The target was a PIN domain-containing protein from Campylobacterota, or possibly a single domain of it, and the starting design was a minibinder of 81 residues.

Target sequence: MVIDTDTMSYYLRGVESVKEHFIKHQNELASTTINYAEIIYGLTKRDNKKYLPKVEMIFENIKIYDFDKKSATVFATLKVEMQTKGIIVADMDLMIASIAIANGEKIISNNIKHFSKIEKLDVESWVRNV

Starting binder sequence: MSKKVRSISLDLDLMAGFYAKGHSDEKQRKIKKVVLRSDADTEDIKELIKLVKPDTREMRVIIEILKEVLEQLEKEEAEKQ

Modelled complex:
Amino acid sequence: MVIDTDTMSYYLRGVESVKEHFIKHQNELASTTINYAEIIYGLTKRDNKKYLPKVEMIFENIKIYDFDKKSATVFATLKVEMQTKGIIVADMDLMIASIAIANGEKIISNNIKHFSKIEKLDVESWVRNV
Amino acid sequence: MSKKVRSISLDLDLMAGFYAKGHSDEKQRKIKKVVLRSDADTEDIKELIKLVKPDTREMRVIIEILKEVLEQLEKEEAEKQ
């Protein structure tokens, strides 16, 4: 399961239900290099270095997917599909979704409205269910 | 256990689990012992900090979380008096 940037942010801010899900699914956690970039950007922009050690330890111990040729092919197909339907999805989110689809992973995100527009993507939230 | 102590203890539980996957030594067993005790006190935490060394990045993260738990527990003990 791919942990989206917002879900990681909830973990870092101390949301207990999210922390409990991380522990329960510890051996199934994944993320992407795109999510890593978003997290590091946010921490760097806010000069919020206190979270860096935890972020690095998490990312060192979970599966990290790259935006590779397989994911890029899925992305190109999805982008044409979204354009044909008149649906606008930010390229970064579409890239994350394409990585998850290419690797058979669901996404853990609270941005359900955004990701639910992508039919091939399985999306789950860990915040709203507690 | 206070809500703040519980939240920090969940960090420790996750990080100890990551450490256990990569290591199988006495440090792993002692970290797990603390994690399994939801009622660990300040002396339990101080003893664990003395036993572990900051010899890996993972252990340095775990030590910082242990210090955070200790600080919160000491703050709560002072507030009770």
């Amino acid at each position: 399961m791919v942990i989206d940037t917002d879900t990681m942010s909830y973990y870092l801010r101390g949301v207990e239900s999210v922390k409990e899900h991380f522990i329960k699914h510890q051996n199934e956690l994944a993320s992407t290099t795109i999510n890593y970039a978003e997290i590091i950007y946010g921490l760097t922009k806010r000069d919020n270095k206190k979270y860096l050690p935890k972020v690095e330890m998490i990312f060192e111990n979970i599966k990290i997917y790259d935006f590779d040729k397989k994911s890029a092919t899925v992305f190109a197909t999805l982008k044409v599909e979204m354009q044909t339907k008149g649906i606008i999805v930010a390229d970064m989110d579409l890239m994350i979704a394409s990585i998850a689809i290419a690797n058979g992973e669901k996404i853990i995100s609270n941005n359900i409205k955004h990701f639910s527009k992508i039919e091939k993507l399985d999306v789950e939230s860990w915040v709203r269910n507690v | 256990m206070s809500k703040k102590v519980r939240s920090i203890s969940l960090d420790l539980d996750l990080m100890a689990g990551f450490y256990a996957k990569g290591h199988s030594d006495e440090k792993q067993r002692k970290i797990k012992k603390v994690v399994l005790r939801s009622d660990a006190d300040t002396e339990d935490i101080k003893e664990l900090i003395k036993l572990v060394k900051p010899d890996t990045r993972e252990m340095r993260v775990i030590i910082e979380i242990l210090k955070e738990v200790l600080e919160q527990l000491e703050k709560e003990e002072a507030e009770k008096q």

The site was largely helical. It offered nonpolar and aromatic target side chains, among them Y11, F22, I23, P53, M57 and I58, alongside the basic K19, K49, K50 and K54 and the acidic E16, E20 and E60. All structures here were predicted, and every binding outcome was computed from their interfaces, not measured. Each step made one or more swaps in the best design so far, called the reference.

## Step 1: R6N, L10T and R57Y

In the binder's first helix, R6 formed salt bridges with the target's E16 and E20, and L10 lay against target E16, K19, E20 and I23. Binder R57, in the fourth helix, paired with target E60.

With all three swapped, predicted binding was improved, and this design became the reference. Neither N6 nor Y57 held a steady contact, while T10 kept to target K19 and I23. The binder shifted, bringing its F18 and K27 against target M57, with K27 also hydrogen-bonding to target N61. That new seating may have outweighed the lost contacts, but no single swap could be credited.

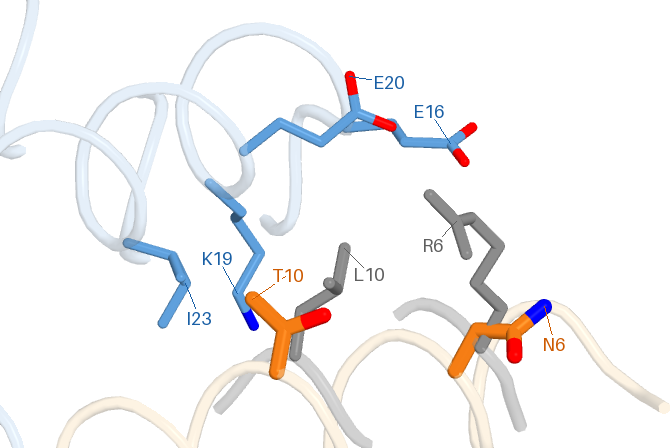
L10T and R6N beside target E16, K19, E20 and I23, with old side chains gray, new ones orange and target residues blue. Here and below, any dashes link polar atoms that lie close in one sampled model; the discussion ignores those that don't recur across predictions.

## Step 2: F18Q and K27V

Binder F18, in the first helix, rested against target M57, I58, N61 and I62. Binder K27, in the second, touched M57 and hydrogen-bonded to N61.

Predicted affinity decreased sharply, and the binder could not be placed reliably. Trading an aromatic ring for an amide probably suited this mostly nonpolar patch poorly, though valine also gave up lysine's hydrogen bond.

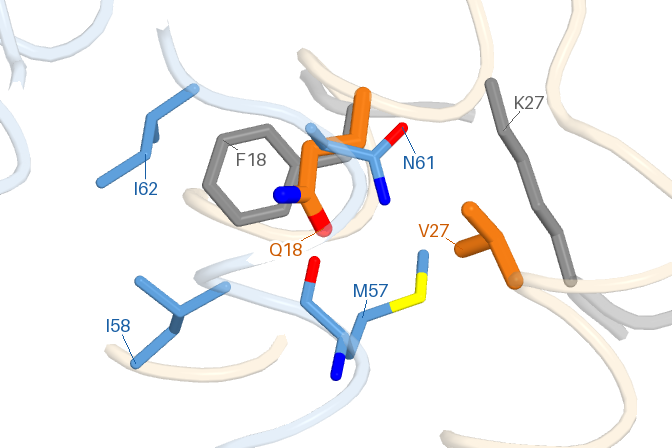
F18Q and K27V, laid onto the earlier pose, near target M57, I58, N61 and I62.

## Step 3: F18V, K27D and K30Q

These swaps replaced the same two binder residues together with K30, a second-helix lysine that lay along target M57 and E60 and formed a salt bridge with the latter.

The result was a large predicted loss, with no dependable model of the complex. Valine offered less surface than phenylalanine, and the lysine swaps removed positive charge near the target's acidic E60. Any of them could have contributed.

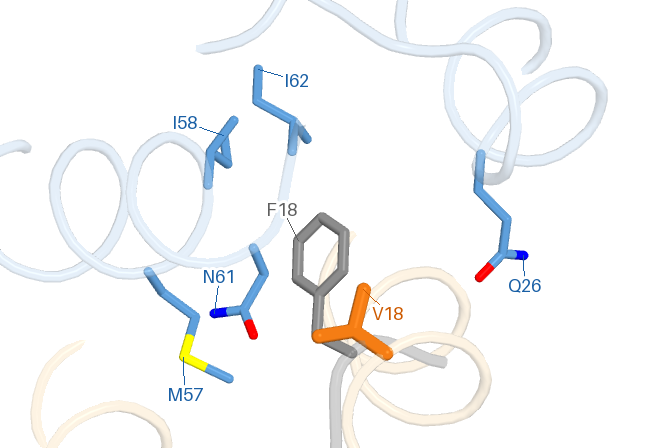
F18V, laid onto the earlier pose, with target Q26, M57, I58, N61 and I62.

## Step 4: F18H

Here only binder F18 changed, the ring that covered target M57, I58, N61 and I62.

The variant was predicted to bind far worse, and its position was uncertain. Histidine is also a flat ring, but smaller and more polar, so the patch seemed to need phenylalanine's broad hydrophobic face.

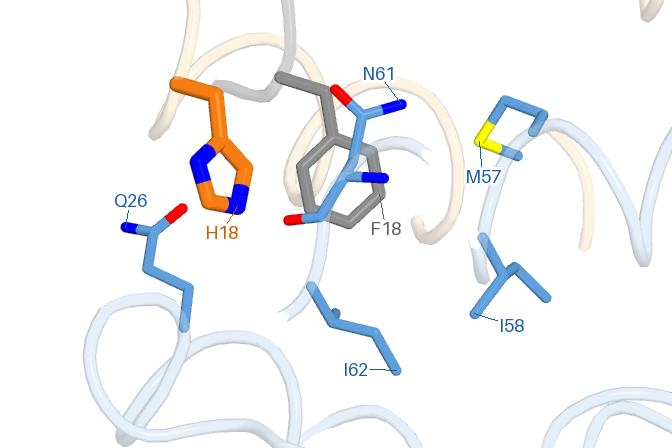
F18H beside target Q26, M57, I58, N61 and I62.

## Step 5: L14D

One helical turn earlier, binder L14 nestled among target Y11, F22, I23 and Q26.

Predicted binding was greatly reduced, and no trustworthy arrangement emerged. Burying a carboxylate among mostly nonpolar groups costs it its water and offers little in return, which probably explained the result.

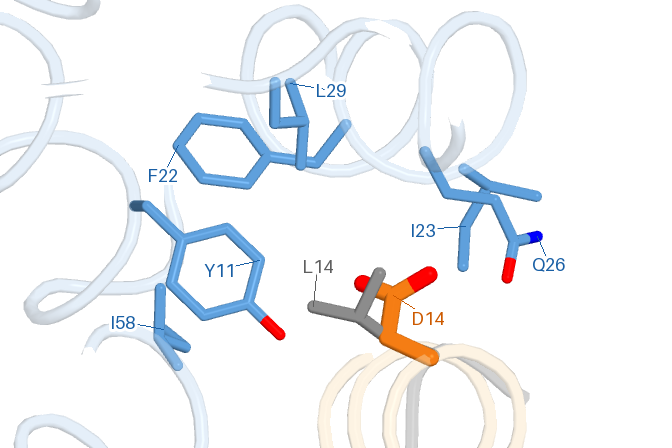
L14D, laid onto the earlier pose, among target Y11, F22, I23, Q26 and I58.

## Step 6: R37I

Binder R37, in the second helix, hydrogen-bonded to the backbone of target K49 and leaned on K50 and P53.

Predicted affinity decreased. I37 touched only target K50, and elsewhere binder D11 and K30 lost their close packing with target K54 and E60, respectively. The short, branched side chain apparently could not span the surface that arginine had covered.

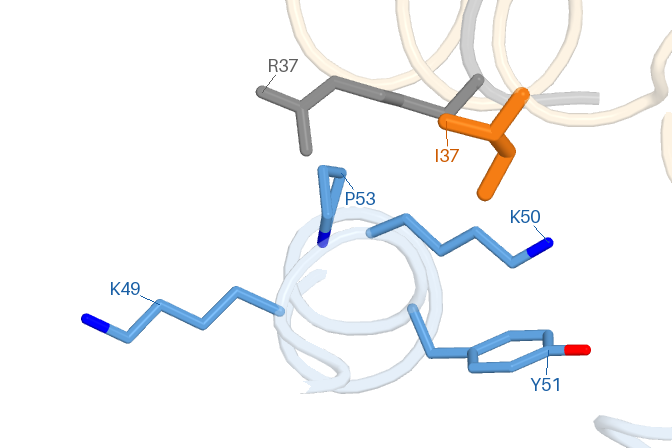
R37I near target K49, K50, Y51 and P53.

## Step 7: D11P

Binder D11, in the first helix, formed salt bridges with target K19 and K54, lay against K54, and hydrogen-bonded to the target's Y11.

A large predicted loss followed, leaving the binder without a credible placement. Proline could supply none of those polar interactions, and it may also have distorted the helix.

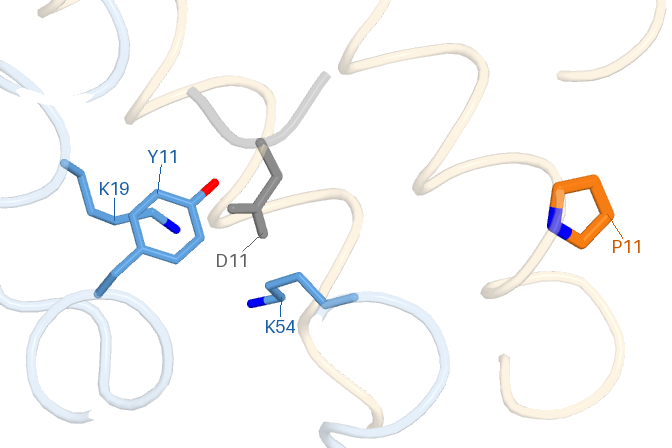
D11P, laid onto the earlier pose, with target Y11, K19 and K54.

## Step 8: D11S

Serine next replaced the same binder aspartate, the partner of target Y11, K19 and K54.

This design too was predicted to bind far worse, with its docking unresolved. Serine can hydrogen-bond and disturbs a helix less than proline, so the loss pointed to a need for aspartate's charge and reach between the target lysines.

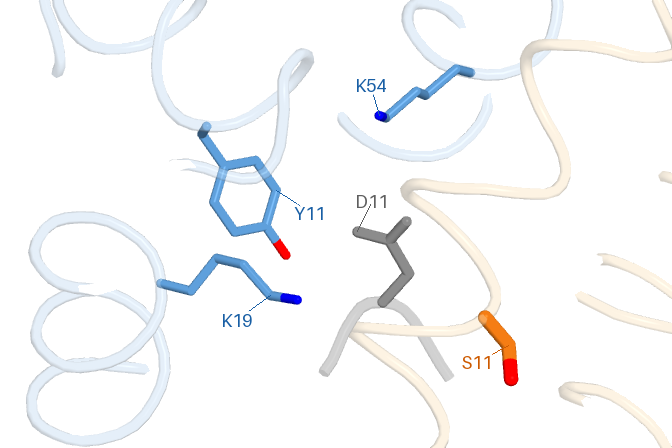
D11S beside target Y11, K19 and K54.

## Step 9: F18N and R37D

This step changed binder F18, on the patch around target M57 and I58, and binder R37, which met target K49, K50 and P53.

Predicted affinity fell steeply, and the complex could not be modelled with confidence. The small, polar asparagine was a plausible cause, given the histidine result. Aspartate's effect could not be separated from it.

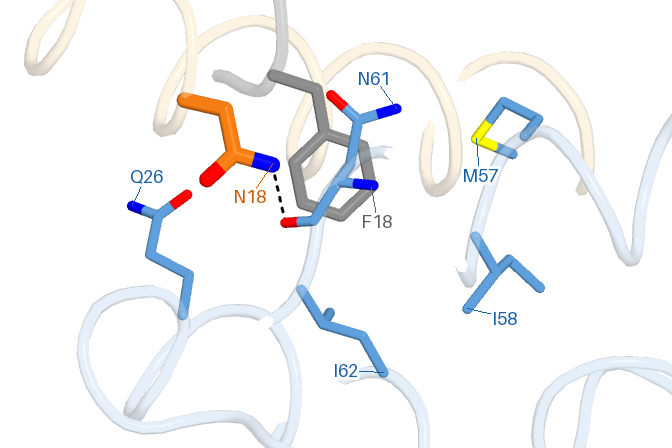
F18N with target Q26, M57, I58, N61 and I62.

## Step 10: M15K

In the reference, binder M15 in the first helix touched only target M57.

Despite that modest role, predicted binding was severely reduced, and no reliable placement was found. The lost contact alone hardly explained so much. Lysine may have brought a charge into a sheltered spot, near the target's positive K54.

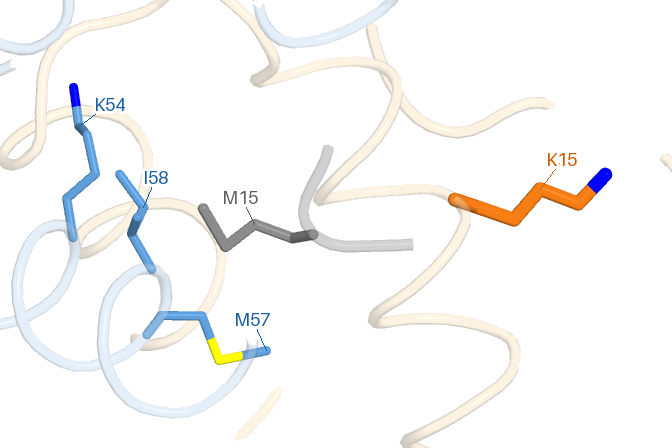
M15K, laid onto the earlier pose, near target K54, M57 and I58.

## Step 11: S7N and R37F

Binder S7, in the first helix, hydrogen-bonded to target K19 through both backbone and side chain. Binder R37 still reached target K49, K50 and P53.

The pair gave a predicted gain and became the new reference. N7 kept the hydrogen bonds and also nestled against target K19. F37 lay on target K49 and P53, although binder V34 lost touch with target K54. A broad ring may have covered the proline where isoleucine had not, while removing a positive charge near lysines, but the credit could not be divided between the swaps.

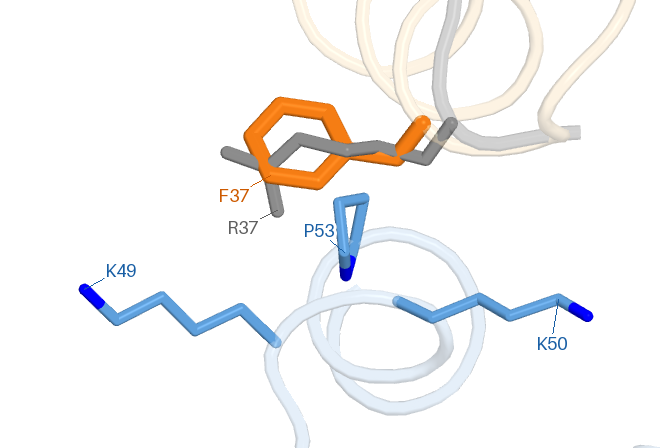
R37F beside target K49, K50 and P53.

## Step 12: K30R

Binder K30 ran along target M57 and E60, forming a salt bridge with the glutamate.

With arginine there, predicted binding was essentially unchanged, so the reference stayed. R30 touched both residues without the salt bridge, and binder V34 regained target K54. Either long, basic side chain seemed adequate here.

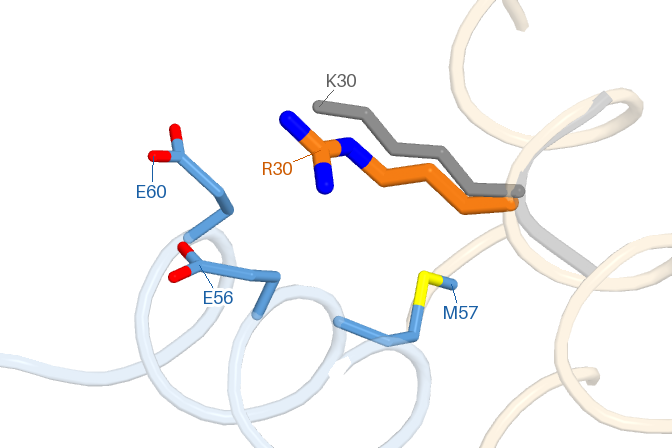
K30R with target E56, M57 and E60.

## Step 13: F18Q and K33I

In this reference, binder F18 contacted target Q26 as well as M57, I58, N61 and I62. Binder K33, in the second helix, rested on target P53.

The variant was predicted to bind much worse and had no well-defined position. Glutamine had now accompanied a large loss with different partner swaps, which cast suspicion on the missing ring without clearing K33I.

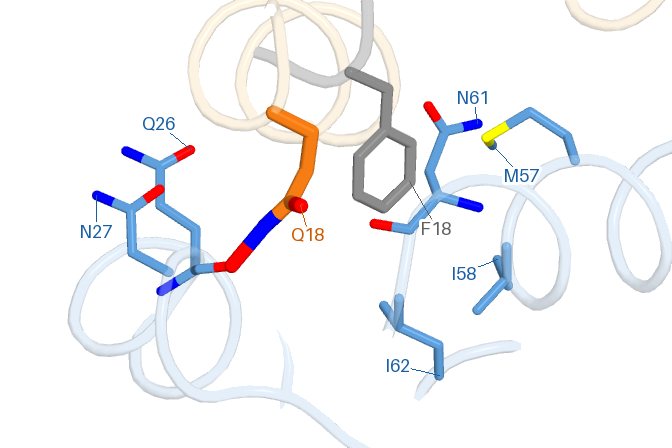
F18Q near target Q26, N27, M57, I58, N61 and I62.

## Step 14: L14N, K21Y and V34P

Binder L14 sat among target Y11, F22, I23, Q26 and I58. Binder K21, later in the first helix, hydrogen-bonded to the backbone of target N61, and binder V34, in the second, touched target P53.

Predicted affinity decreased drastically, and the binder's placement was unclear. A polar amide in the leucine's niche and a proline within a helix were both likely liabilities. The tyrosine could not be judged separately.

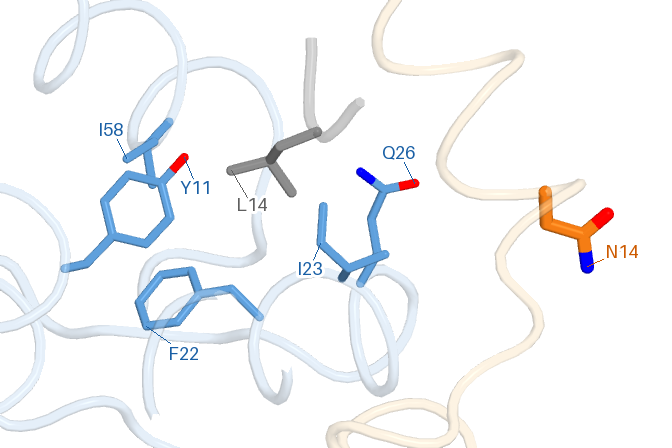
L14N, laid onto the earlier pose, among target Y11, F22, I23, Q26 and I58.

## Step 15: K30N, V34W and F37Q

All three swaps fell along the binder's second helix, where K30 met target M57 and E60, V34 met P53, and F37 met K49 and P53.

They brought a large predicted loss. N30 made just a hydrogen bond to target E60, W34 lay against K54 instead of P53, and Q37 kept only P53. Binder N7 also lost its side-chain hold on target K19. Thinner coverage by this helix, perhaps with crowding from tryptophan, may have loosened the wider interface.

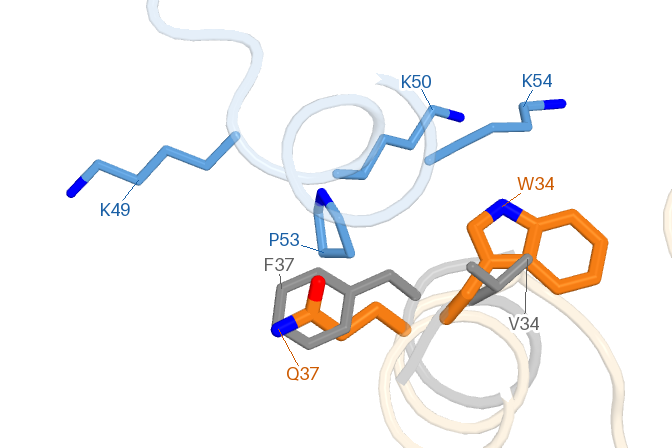
F37Q and V34W with target K49, K50, P53 and K54.

## Step 16: T10K and D11E

Binder T10 touched target K19 and I23, while its neighbor D11 engaged target Y11, K19 and K54.

Predicted binding was strongly reduced. Yet K10 formed salt bridges with target E16 and E20, and E11 kept all of aspartate's partners. The binder had shifted, however: position 10 no longer lay against target K19 and I23, and binder N7 lost its side-chain contacts with K19. The longer side chains may have displaced the helix, at a cost that exposed salt bridges did not repay.

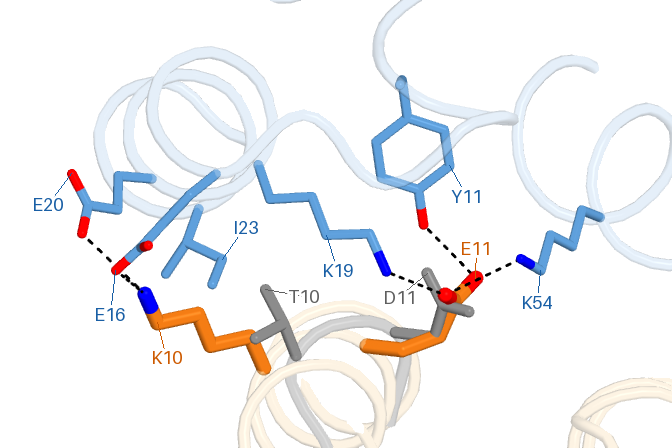
D11E and T10K beside target Y11, E16, K19, E20, I23 and K54.

## Step 17: D11E, F18L and K27R

Each swap kept the general chemistry of a binder residue: D11 between target K19 and K54, F18 on the patch around target I58, and K27 against target M57 and N61.

Even so, the design was predicted to bind far worse, with no convincing docked structure. Exact length and shape apparently mattered somewhere among these positions, though the step could not say where.

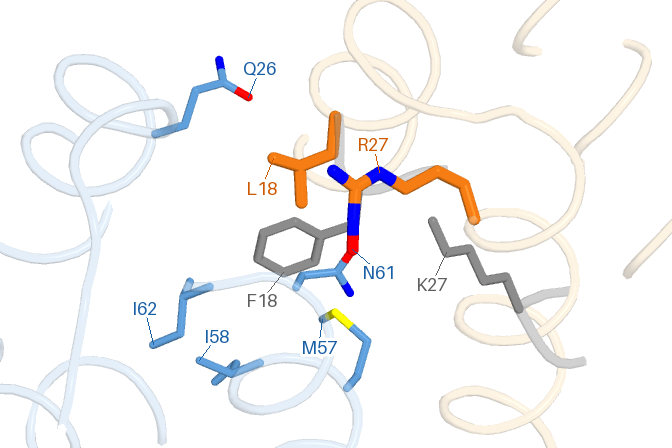
F18L and K27R near target Q26, M57, I58, N61 and I62.

## Step 18: T10L

This swap put the starting leucine back in place of binder T10, which touched target K19 and I23.

Predicted affinity increased, and the variant became the reference. L10 spread across target E16, K19, E20 and I23. Binder N6 gained a hydrogen bond to target E16, and binder N7 settled against target G14, hydrogen-bonding to its backbone. Leucine's larger nonpolar surface and stronger preference for helices probably both helped. In hindsight, the predicted gain in step 1 may have come despite L10T.

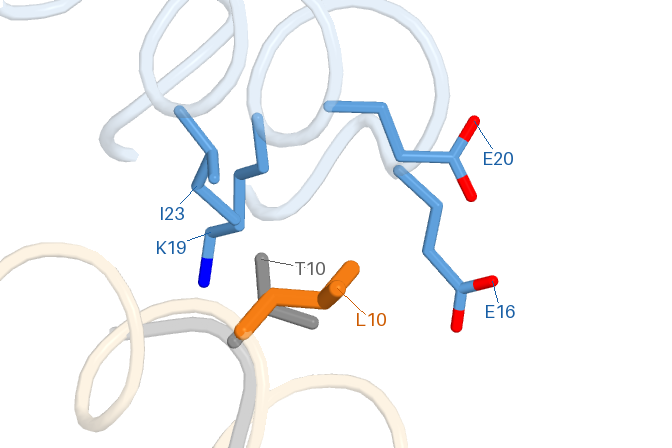
T10L with target E16, K19, E20 and I23.

## Step 19: F18V, K30D and I31V

Binder F18, K30 and the second-helix I31 all converged on target M57. F18 also covered target I58, N61 and I62, and K30 paired with E60.

A large predicted loss resulted, and the binder found no reliable position. The valines probably left target M57 less well covered, while aspartate put a negative charge near E60. Their separate effects remained unknown.

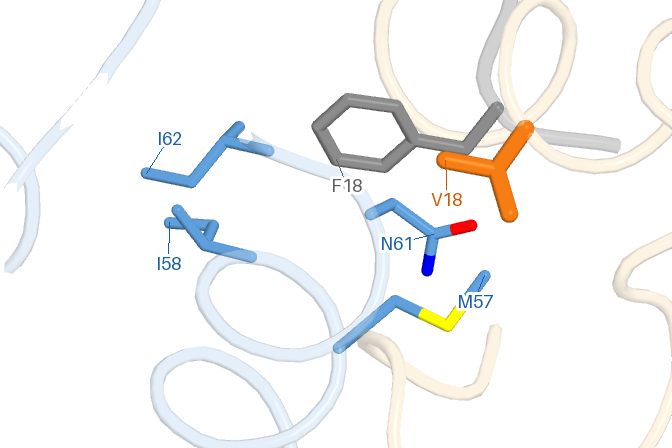
F18V, laid onto the earlier pose, near target M57, I58, N61 and I62.

## The best design and what the predictions favored

The best design came from step 18. It carried R6N, S7N, R37F and R57Y, had a confidently modelled interface, and was predicted to bind far better than the start.

Final binder sequence: MSKKVNNISLDLDLMAGFYAKGHSDEKQRKIKKVVLFSDADTEDIKELIKLVKPDTYEMRVIIEILKEVLEQLEKEEAEKQ

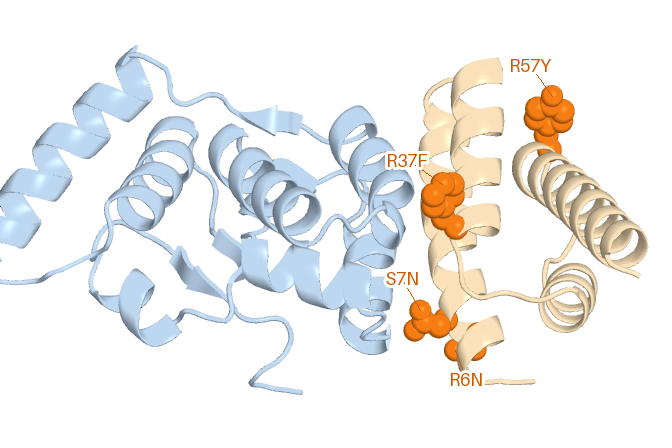
The whole final complex, with the target pale blue, the binder pale orange and side chains that differ from the start as orange spheres.

The predictions favored a first helix built around a nonpolar stripe. Binder L10 covered target I23 and its charged neighbors, L14 sat among target Y11, F22 and I23, M15 met target M57, and F18 spread over target M57, I58, N61 and I62. Beside that stripe, binder D11 supplied a short acidic side chain for target K19 and K54. Single swaps supported each of these choices. Binder N6 and N7 added hydrogen bonds around target G14, E16 and K19, though neither was tested alone.

Along the second helix, the predictions favored a long, basic side chain at binder position 30, facing target M57 and E60, and one at 37 large enough to reach target P53, with phenylalanine in the best design. Binder K27, I31, K33 and V34 completed the cover over target M57 and P53, but their individual importance was untested.

The changes to avoid, by these predictions, were smaller or more polar replacements for binder F18, charge at binder positions 14 and 15, loss of the aspartate at 11, and probably proline within either of these helices. Extra salt bridges did not guarantee a predicted gain, and the favored designs paired close nonpolar coverage with a well-placed aspartate between the target's lysines.